The target is a bacterial MaoC-like domain-containing protein. Its binding site combines a stretch of β-strand, the helical surface beside it and nearby loops.

Target sequence: MEKISFESVKTGTQLEPVVRKVDQETFWKYAVASFDYNPVHNDPEWVKTAMPFKIPETVGHGMMTMSFMASVVTNWAVPGMLHVRKITSKFTKPVEQQWTITCTGVITEKHYIMKGKNFVVVEVKAENQNKELVGLSEVEVLFPE

The binder is a 63-residue miniprotein that meets this site mainly through its first helix and third strand.

Starting sequence: RKKFLVQYKGPGLTPEIAKRIKRSLVPTLLRLFGVKPELDDIIFLPESVPNPLDESVTIEVLD

The two are predicted to dock like this:
Amino acid sequence: MEKISFESVKTGTQLEPVVRKVDQETFWKYAVASFDYNPVHNDPEWVKTAMPFKIPETVGHGMMTMSFMASVVTNWAVPGMLHVRKITSKFTKPVEQQWTITCTGVITEKHYIMKGKNFVVVEVKAENQNKELVGLSEVEVLFPE
Amino acid sequence: RKKFLVQYKGPGLTPEIAKRIKRSLVPTLLRLFGVKPELDDIIFLPESVPNPLDESVTIEVLD
Repeated sequence: MEKISFESVKTGTQLEPVVRKVDQETFWKYAVASFDYNPVHNDPEWVKTAMPFKIPETVGHGMMTMSFMASVVTNWAVPGMLHVRKITSKFTKPVEQQWTITCTGVITEKHYIMKGKNFVVVEVKAENQNKELVGLSEVEVLFPE
Repeated sequence: RKKFLVQYKGPGLTPEIAKRIKRSLVPTLLRLFGVKPELDDIIFLPESVPNPLDESVTIEVLD
């Protein structure tokens, strides 16, 4: 595990993508982890008739998609001894069963402030298998040394 | 102990939905910050408002 220096980081750098296939079991696992048992995510039989999003199948939790996007940054930042300090996420499309979600991240801003306060901004996109956007995140990553 | 300031904007924000959102954030906060939060450490900011079009979340950590 090697510390990432602020000097070594360049804007335009692409982080390693995260790819997640989702199905109903994925949604049930997130419900258990979060205690969010909303039937829109967890009850396929109810959804077939109720269709609260005009979609006849269950959809994933928005915060689950945020967790997928977060892992693009944490997979890079945690081994590098960097600290996430802020995330802003938007959810633009419900995630449906049997989708494959690909999260990609790019370092878009580099901010020199002072030792211990320098940070970068990472933009993360989550897209389905048809390249449709399902989420966007901006993540501030602090360099603590 | 870390505290997390949350600004939520989304459809139908009510006290019951706010509790569900706090719970739903716990796995993400653990991933992002390496600490499983207590629910009382997740603080909704006053700017958390209904937004009928988009759902968005901002989370900032306090040291």

Every structure and outcome described here comes from computational prediction, not measurement. Each design makes one edit to the template, the best design so far.

## Design 1: position 31

The first edit is R to Y at position 31, in the binder's helix. The arginine hydrogen-bonds to target S67 and rests against A70 and S71. The modelled interface deteriorates. Tyrosine reaches target S71, T74 and N75, but its hydrogen bonds to the last two apparently do not repay the lost contacts.

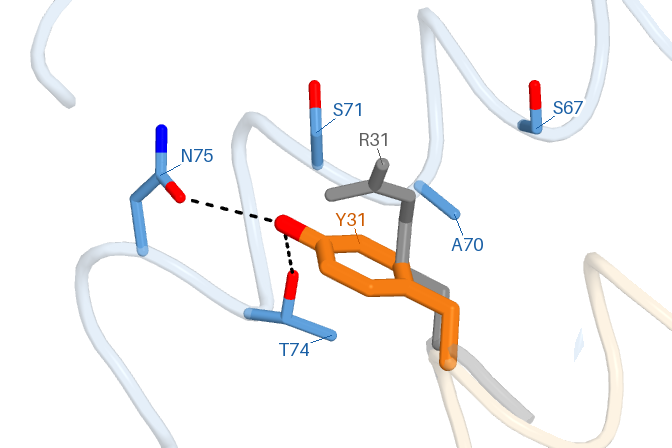
R to Y at position 31, with the old side chain gray, the new one orange, and target S67, A70, S71, T74 and N75 blue. Each close-up shows one of several predicted models, with close polar atoms joined by dashes; some don't hold up in repeat predictions, and the text doesn't count them.

## Design 2: position 60

In the third strand, E to D at position 60 shortens a side chain that only grazes target R85 and K86. The result is a deterioration. Although aspartate lies against K86, binder R23 loses contact with target F35. The longer acid may better suit these basic neighbours.

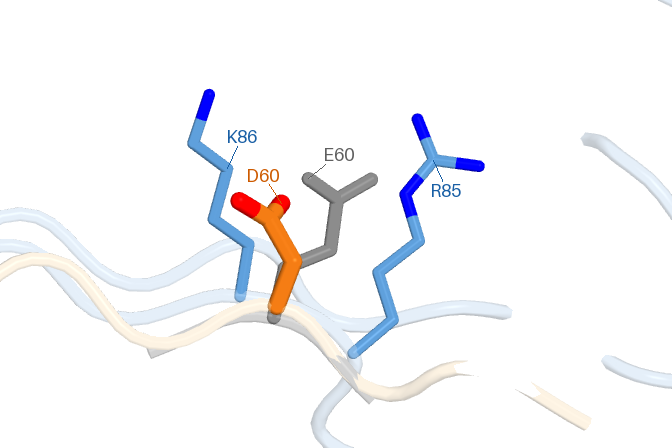
E to D at position 60, beside target R85 and K86.

## Design 3: position 57

The edit V to S at position 57 replaces a strand residue that touches target M63 and M66 and pairs its backbone with S89. The modelled interface deteriorates sharply, leaving no reliable binding pose. Serine is probably too small and polar for the methionine surface.

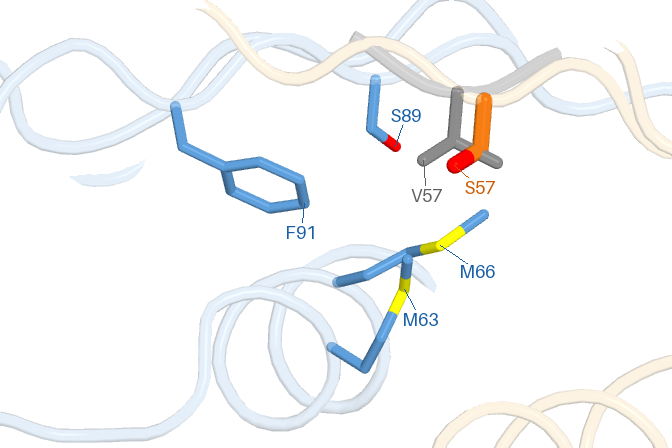
V to S at position 57, with target M63, M66, S89 and F91.

## Design 4: position 33

With F to W at position 33, a helix residue lying against target V84 and R85 grows larger. The modelled interface holds level, and the edit is not kept. Tryptophan retains both contacts and hydrogen-bonds to the V84 backbone, a gain perhaps offset when binder T28 loses its bond to target M63.

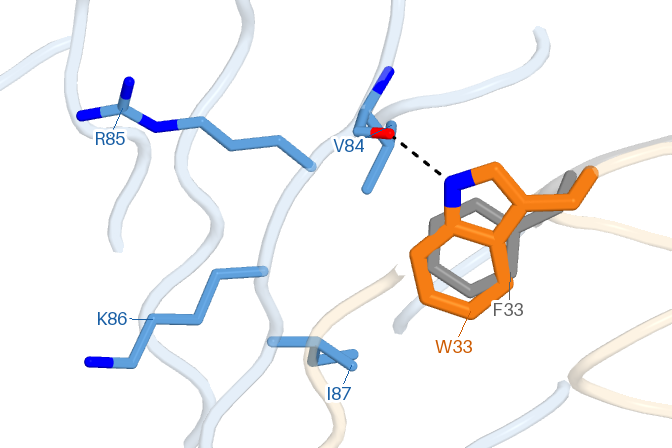
F to W at position 33, along target V84 to I87.

## Design 5: position 59

Next comes I to D at position 59, where the strand's isoleucine nestles against target M66 and I87 and bonds backbone to backbone with I87. A large deterioration follows, and the binder cannot be placed with confidence. The likely cause is the cost of burying a charge among hydrophobic side chains.

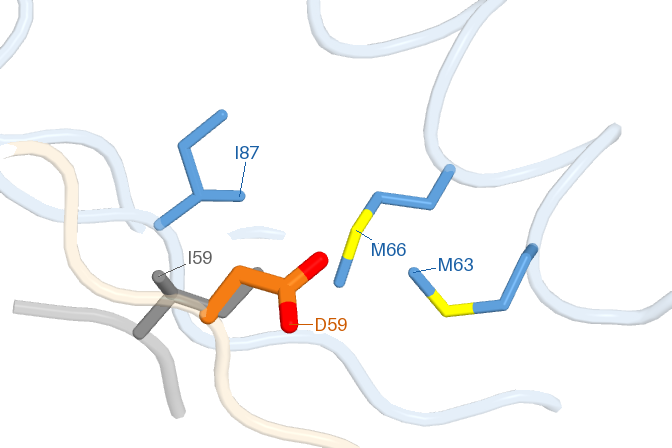
I to D at position 59, with target M63, M66 and I87.

## Design 6: position 61

Further along the strand, V to E at position 61 changes a residue that touches target R85 and pairs with its backbone. The modelled interface improves, and this design becomes the template. Glutamate preserves both interactions and adds packing and a hydrogen bond with target H83. A long polar side chain plausibly suits this polar, basic end of the site.

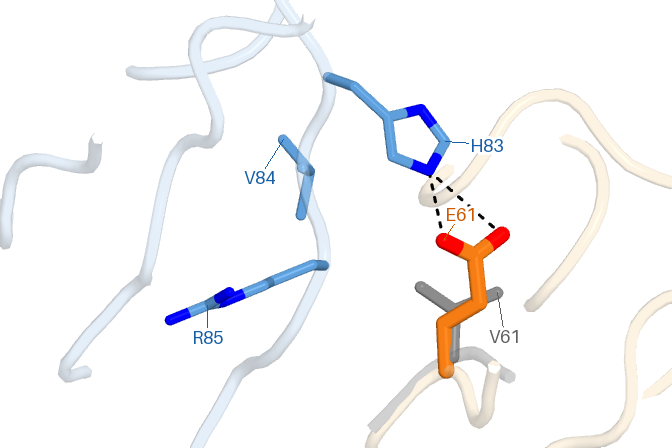
V to E at position 61, with target H83, V84 and R85.

## Design 7: position 52

In a binder loop, P to S at position 52 removes a proline that now leans on target F53. The modelled interface is essentially unchanged, so the template stands. Serine gives up F53 and merely brushes target F91, suggesting that the proline's contact contributes little.

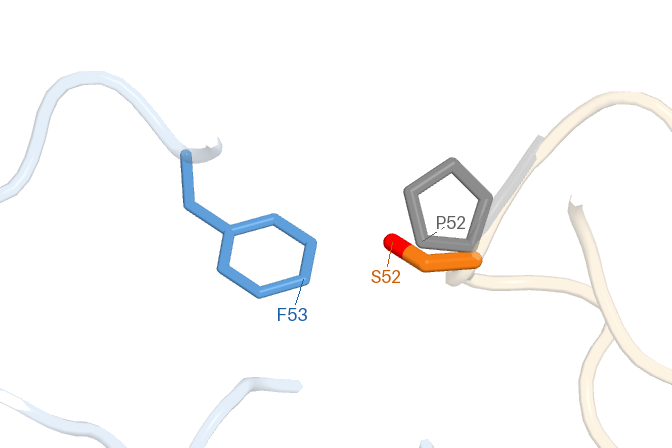
P to S at position 52, near target F53.

## Design 8: position 56

The edit S to N at position 56 enlarges a strand residue that sits against target K90. Here the modelled interface deteriorates greatly. Asparagine still touches K90, while contacts shift elsewhere: binder F33 leaves target K86, for example, and binder R20 meets target D36. The extra bulk may displace the binder, though the local contacts do not explain so large a loss.

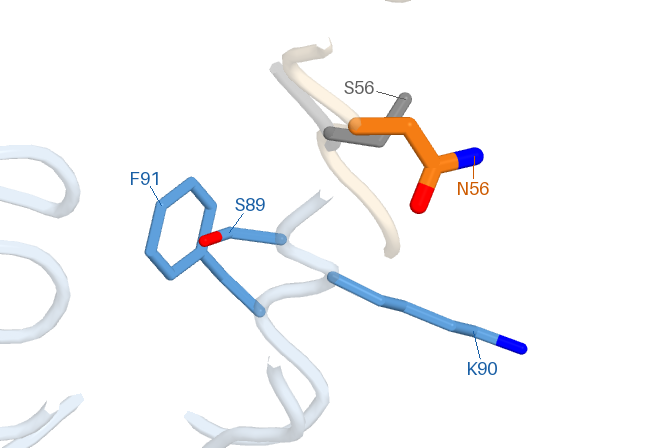
S to N at position 56, with target S89, K90 and F91.

## Design 9: position 58

Changing T to E at position 58 replaces a strand threonine that hydrogen-bonds to target T88. The modelled interface deteriorates. Glutamate touches T88 and forms a salt bridge with target K86, but the hydrogen bond disappears, as does the packing of binder E61 against target R85. The ion pair seems not to cover these losses.

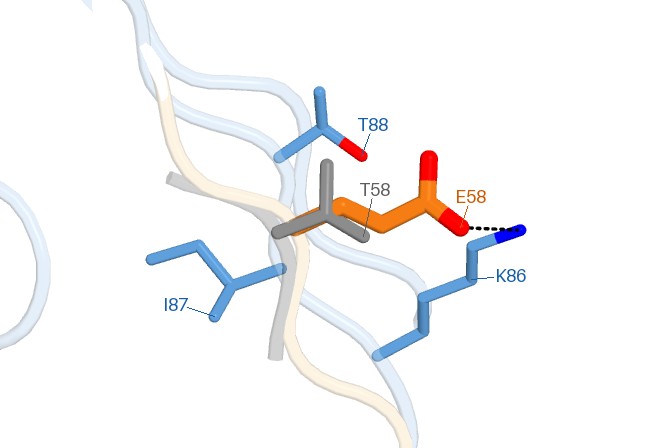
T to E at position 58, with target K86, I87 and T88.

## Design 10: position 52

The loop proline that touches target F53 is edited again, with P to L at position 52. No appreciable change results, and proline stays. Leucine reaches both F53 and P94 of the target, so extra packing here appears to be worth little.

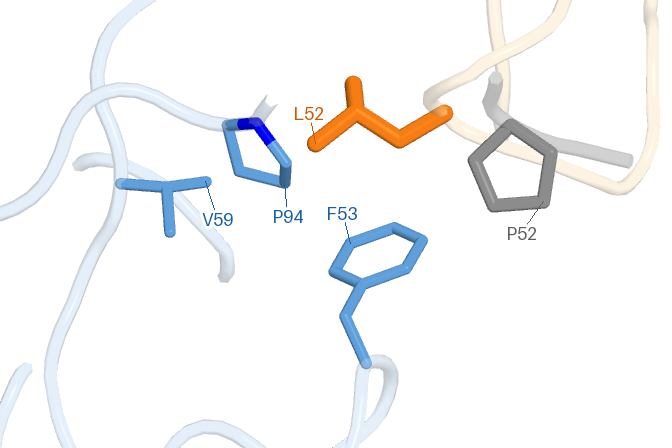
P to L at position 52, with target F53, V59 and P94.

## Design 11: position 32

In the helix, L to I at position 32 reshapes a side chain that contacts target A70 in the template. The modelled interface improves, and the edit is carried forward alongside E61. Isoleucine touches both A70 and V84 of the target. Branching nearer the backbone may fit the space between the target's helix and strand more closely.

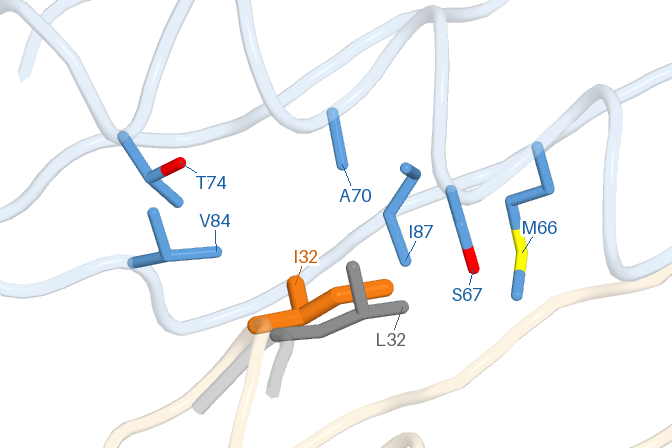
L to I at position 32, with target residues including M66, A70, V84 and I87.

## Design 12: position 21

The edit I to V at position 21 trims a helix residue that just skims target D36 and M63. The modelled interface stays much the same, and the template is retained. Valine keeps only a faint contact with M63, so the missing methyl group probably did little.

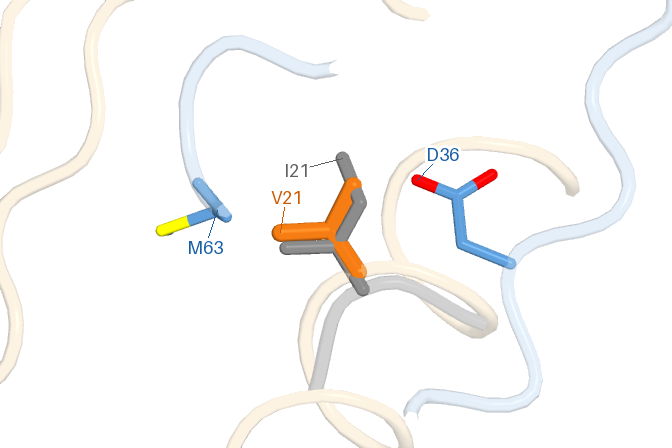
I to V at position 21, near target D36 and M63.

## Design 13: position 58

The edit T to E at position 58 recurs on the template carrying I32, where threonine still bonds to target T88. This time the modelled interface is about level, and threonine stays. The salt bridge to target K86 forms again, while binder L25 and V57 gain contacts with target M63 and M66, respectively. These may balance the lost hydrogen bond: an edit's effect can depend on its background.

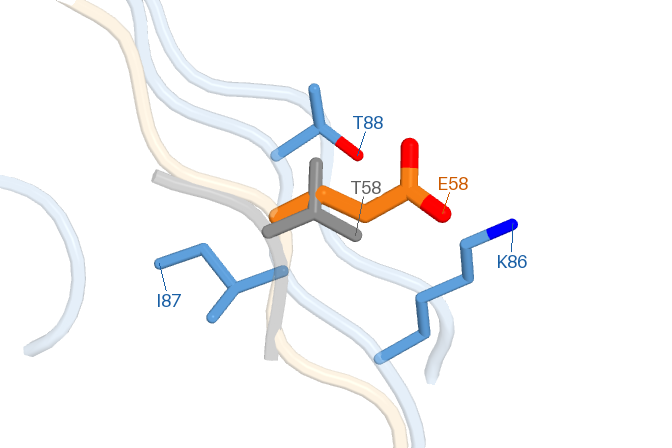
T to E at position 58, beside target K86, I87 and T88.

## Design 14: position 58

With T to D at position 58, a shorter acid replaces the same partner of target T88. The modelled interface neither improves nor deteriorates noticeably, leaving the template as it is. Aspartate scarcely reaches target K86, I87 and T88, but the same methionine contacts appear and may again compensate.

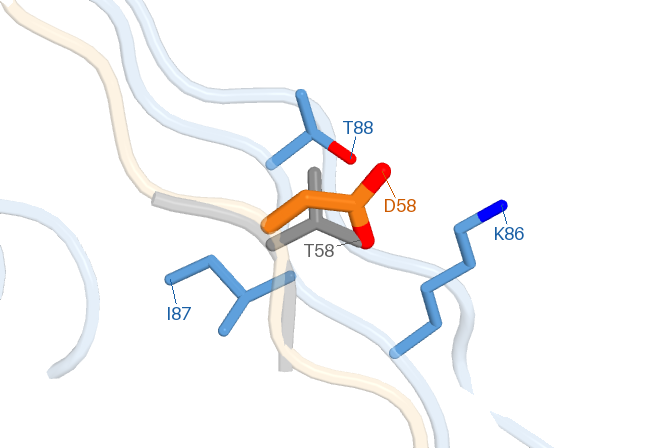
T to D at position 58, with target K86, I87 and T88.

## Design 15: position 33

The edit F to R at position 33 replaces a helix ring that now spans target V84, R85, K86 and I87. The modelled interface deteriorates. Arginine finds no lasting contact, probably because a flexible cation near R85 and K86 cannot cover this surface as phenylalanine or tryptophan does.

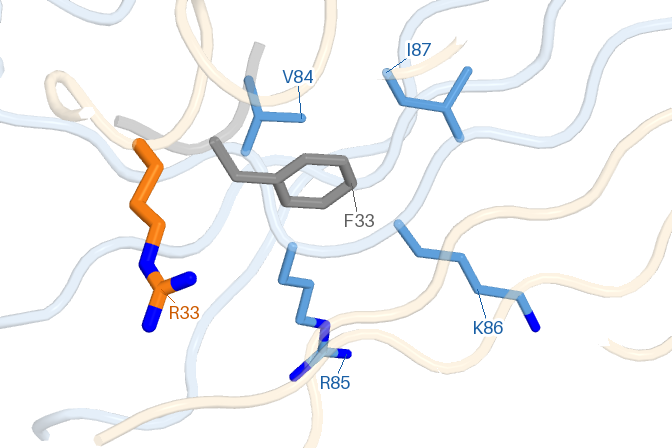
F to R at position 33, along target V84 to I87.

## Design 16: position 55

In the third strand, E to Q at position 55 neutralizes a residue that touches target F91 and pairs with its backbone. The modelled interface holds steady, and glutamate remains. Glutamine makes the same contacts, suggesting that charge matters little here.

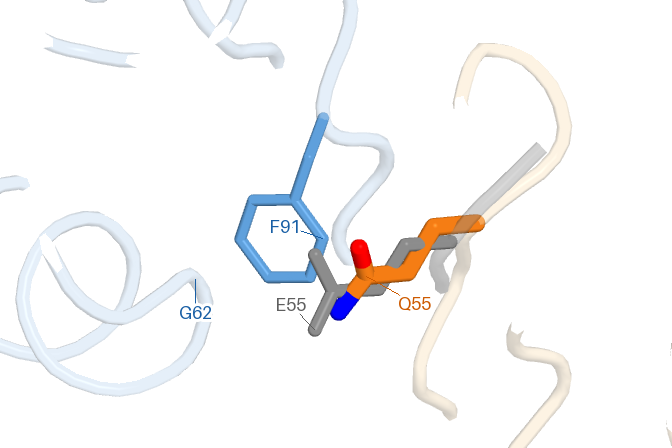
E to Q at position 55, with target G62 and F91.

## Design 17: position 7

The edit Q to P at position 7 falls in the binder's first strand, where glutamine has no persistent target contact. The modelled interface deteriorates severely, and no dependable pose emerges. Proline restricts the backbone and lacks an amide hydrogen, so it may disrupt the sheet that supports the binding strand.

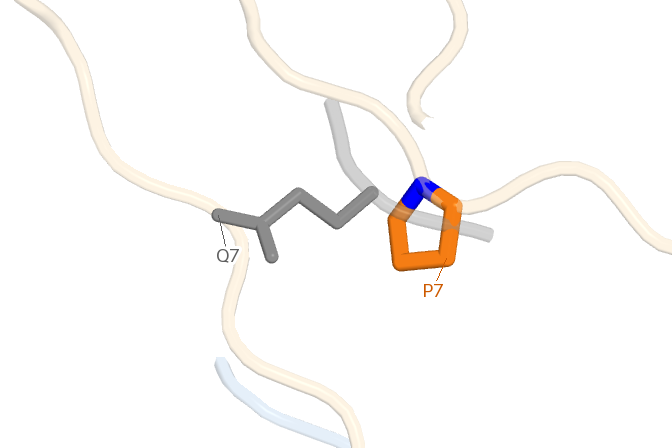
Q to P at position 7, laid onto the template's pose, with no target residue close enough to draw.

## What the target wants

The best design overall is design 11, which carries V to E at position 61 and L to I at position 32. Its interface is confidently predicted and greatly improved over the start.

Final sequence: RKKFLVQYKGPGLTPEIAKRIKRSLVPTLLRIFGVKPELDDIIFLPESVPNPLDESVTIEELD

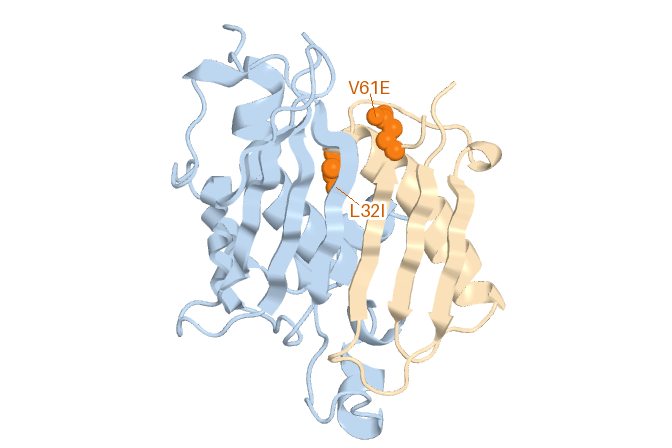
The whole final complex, with the target pale blue, the binder pale orange, and the changed side chains I32 and E61 as orange spheres.

The predictions favor a binder strand that pairs with the target's strand, with backbone bonds from binder positions 55, 57, 59 and 61 to target F91, S89, I87 and R85, respectively. Hydrophobic V57 and I59 cover target M63 and M66, while E61 supplies a polar partner for target H83. Between them, small serine is preferred at 56 and glutamate over aspartate at 60, and neither acid betters threonine at 58.

In the binder's helix, the predictions favor arginine over tyrosine at 31, isoleucine at 32 against target A70 and V84, and an aromatic ring at 33. Binder positions 21, 52 and 55 tolerate the edits tried. The changes expected to weaken binding most are polar or charged residues at 57 and 59, asparagine at 56, and proline in the first strand at 7.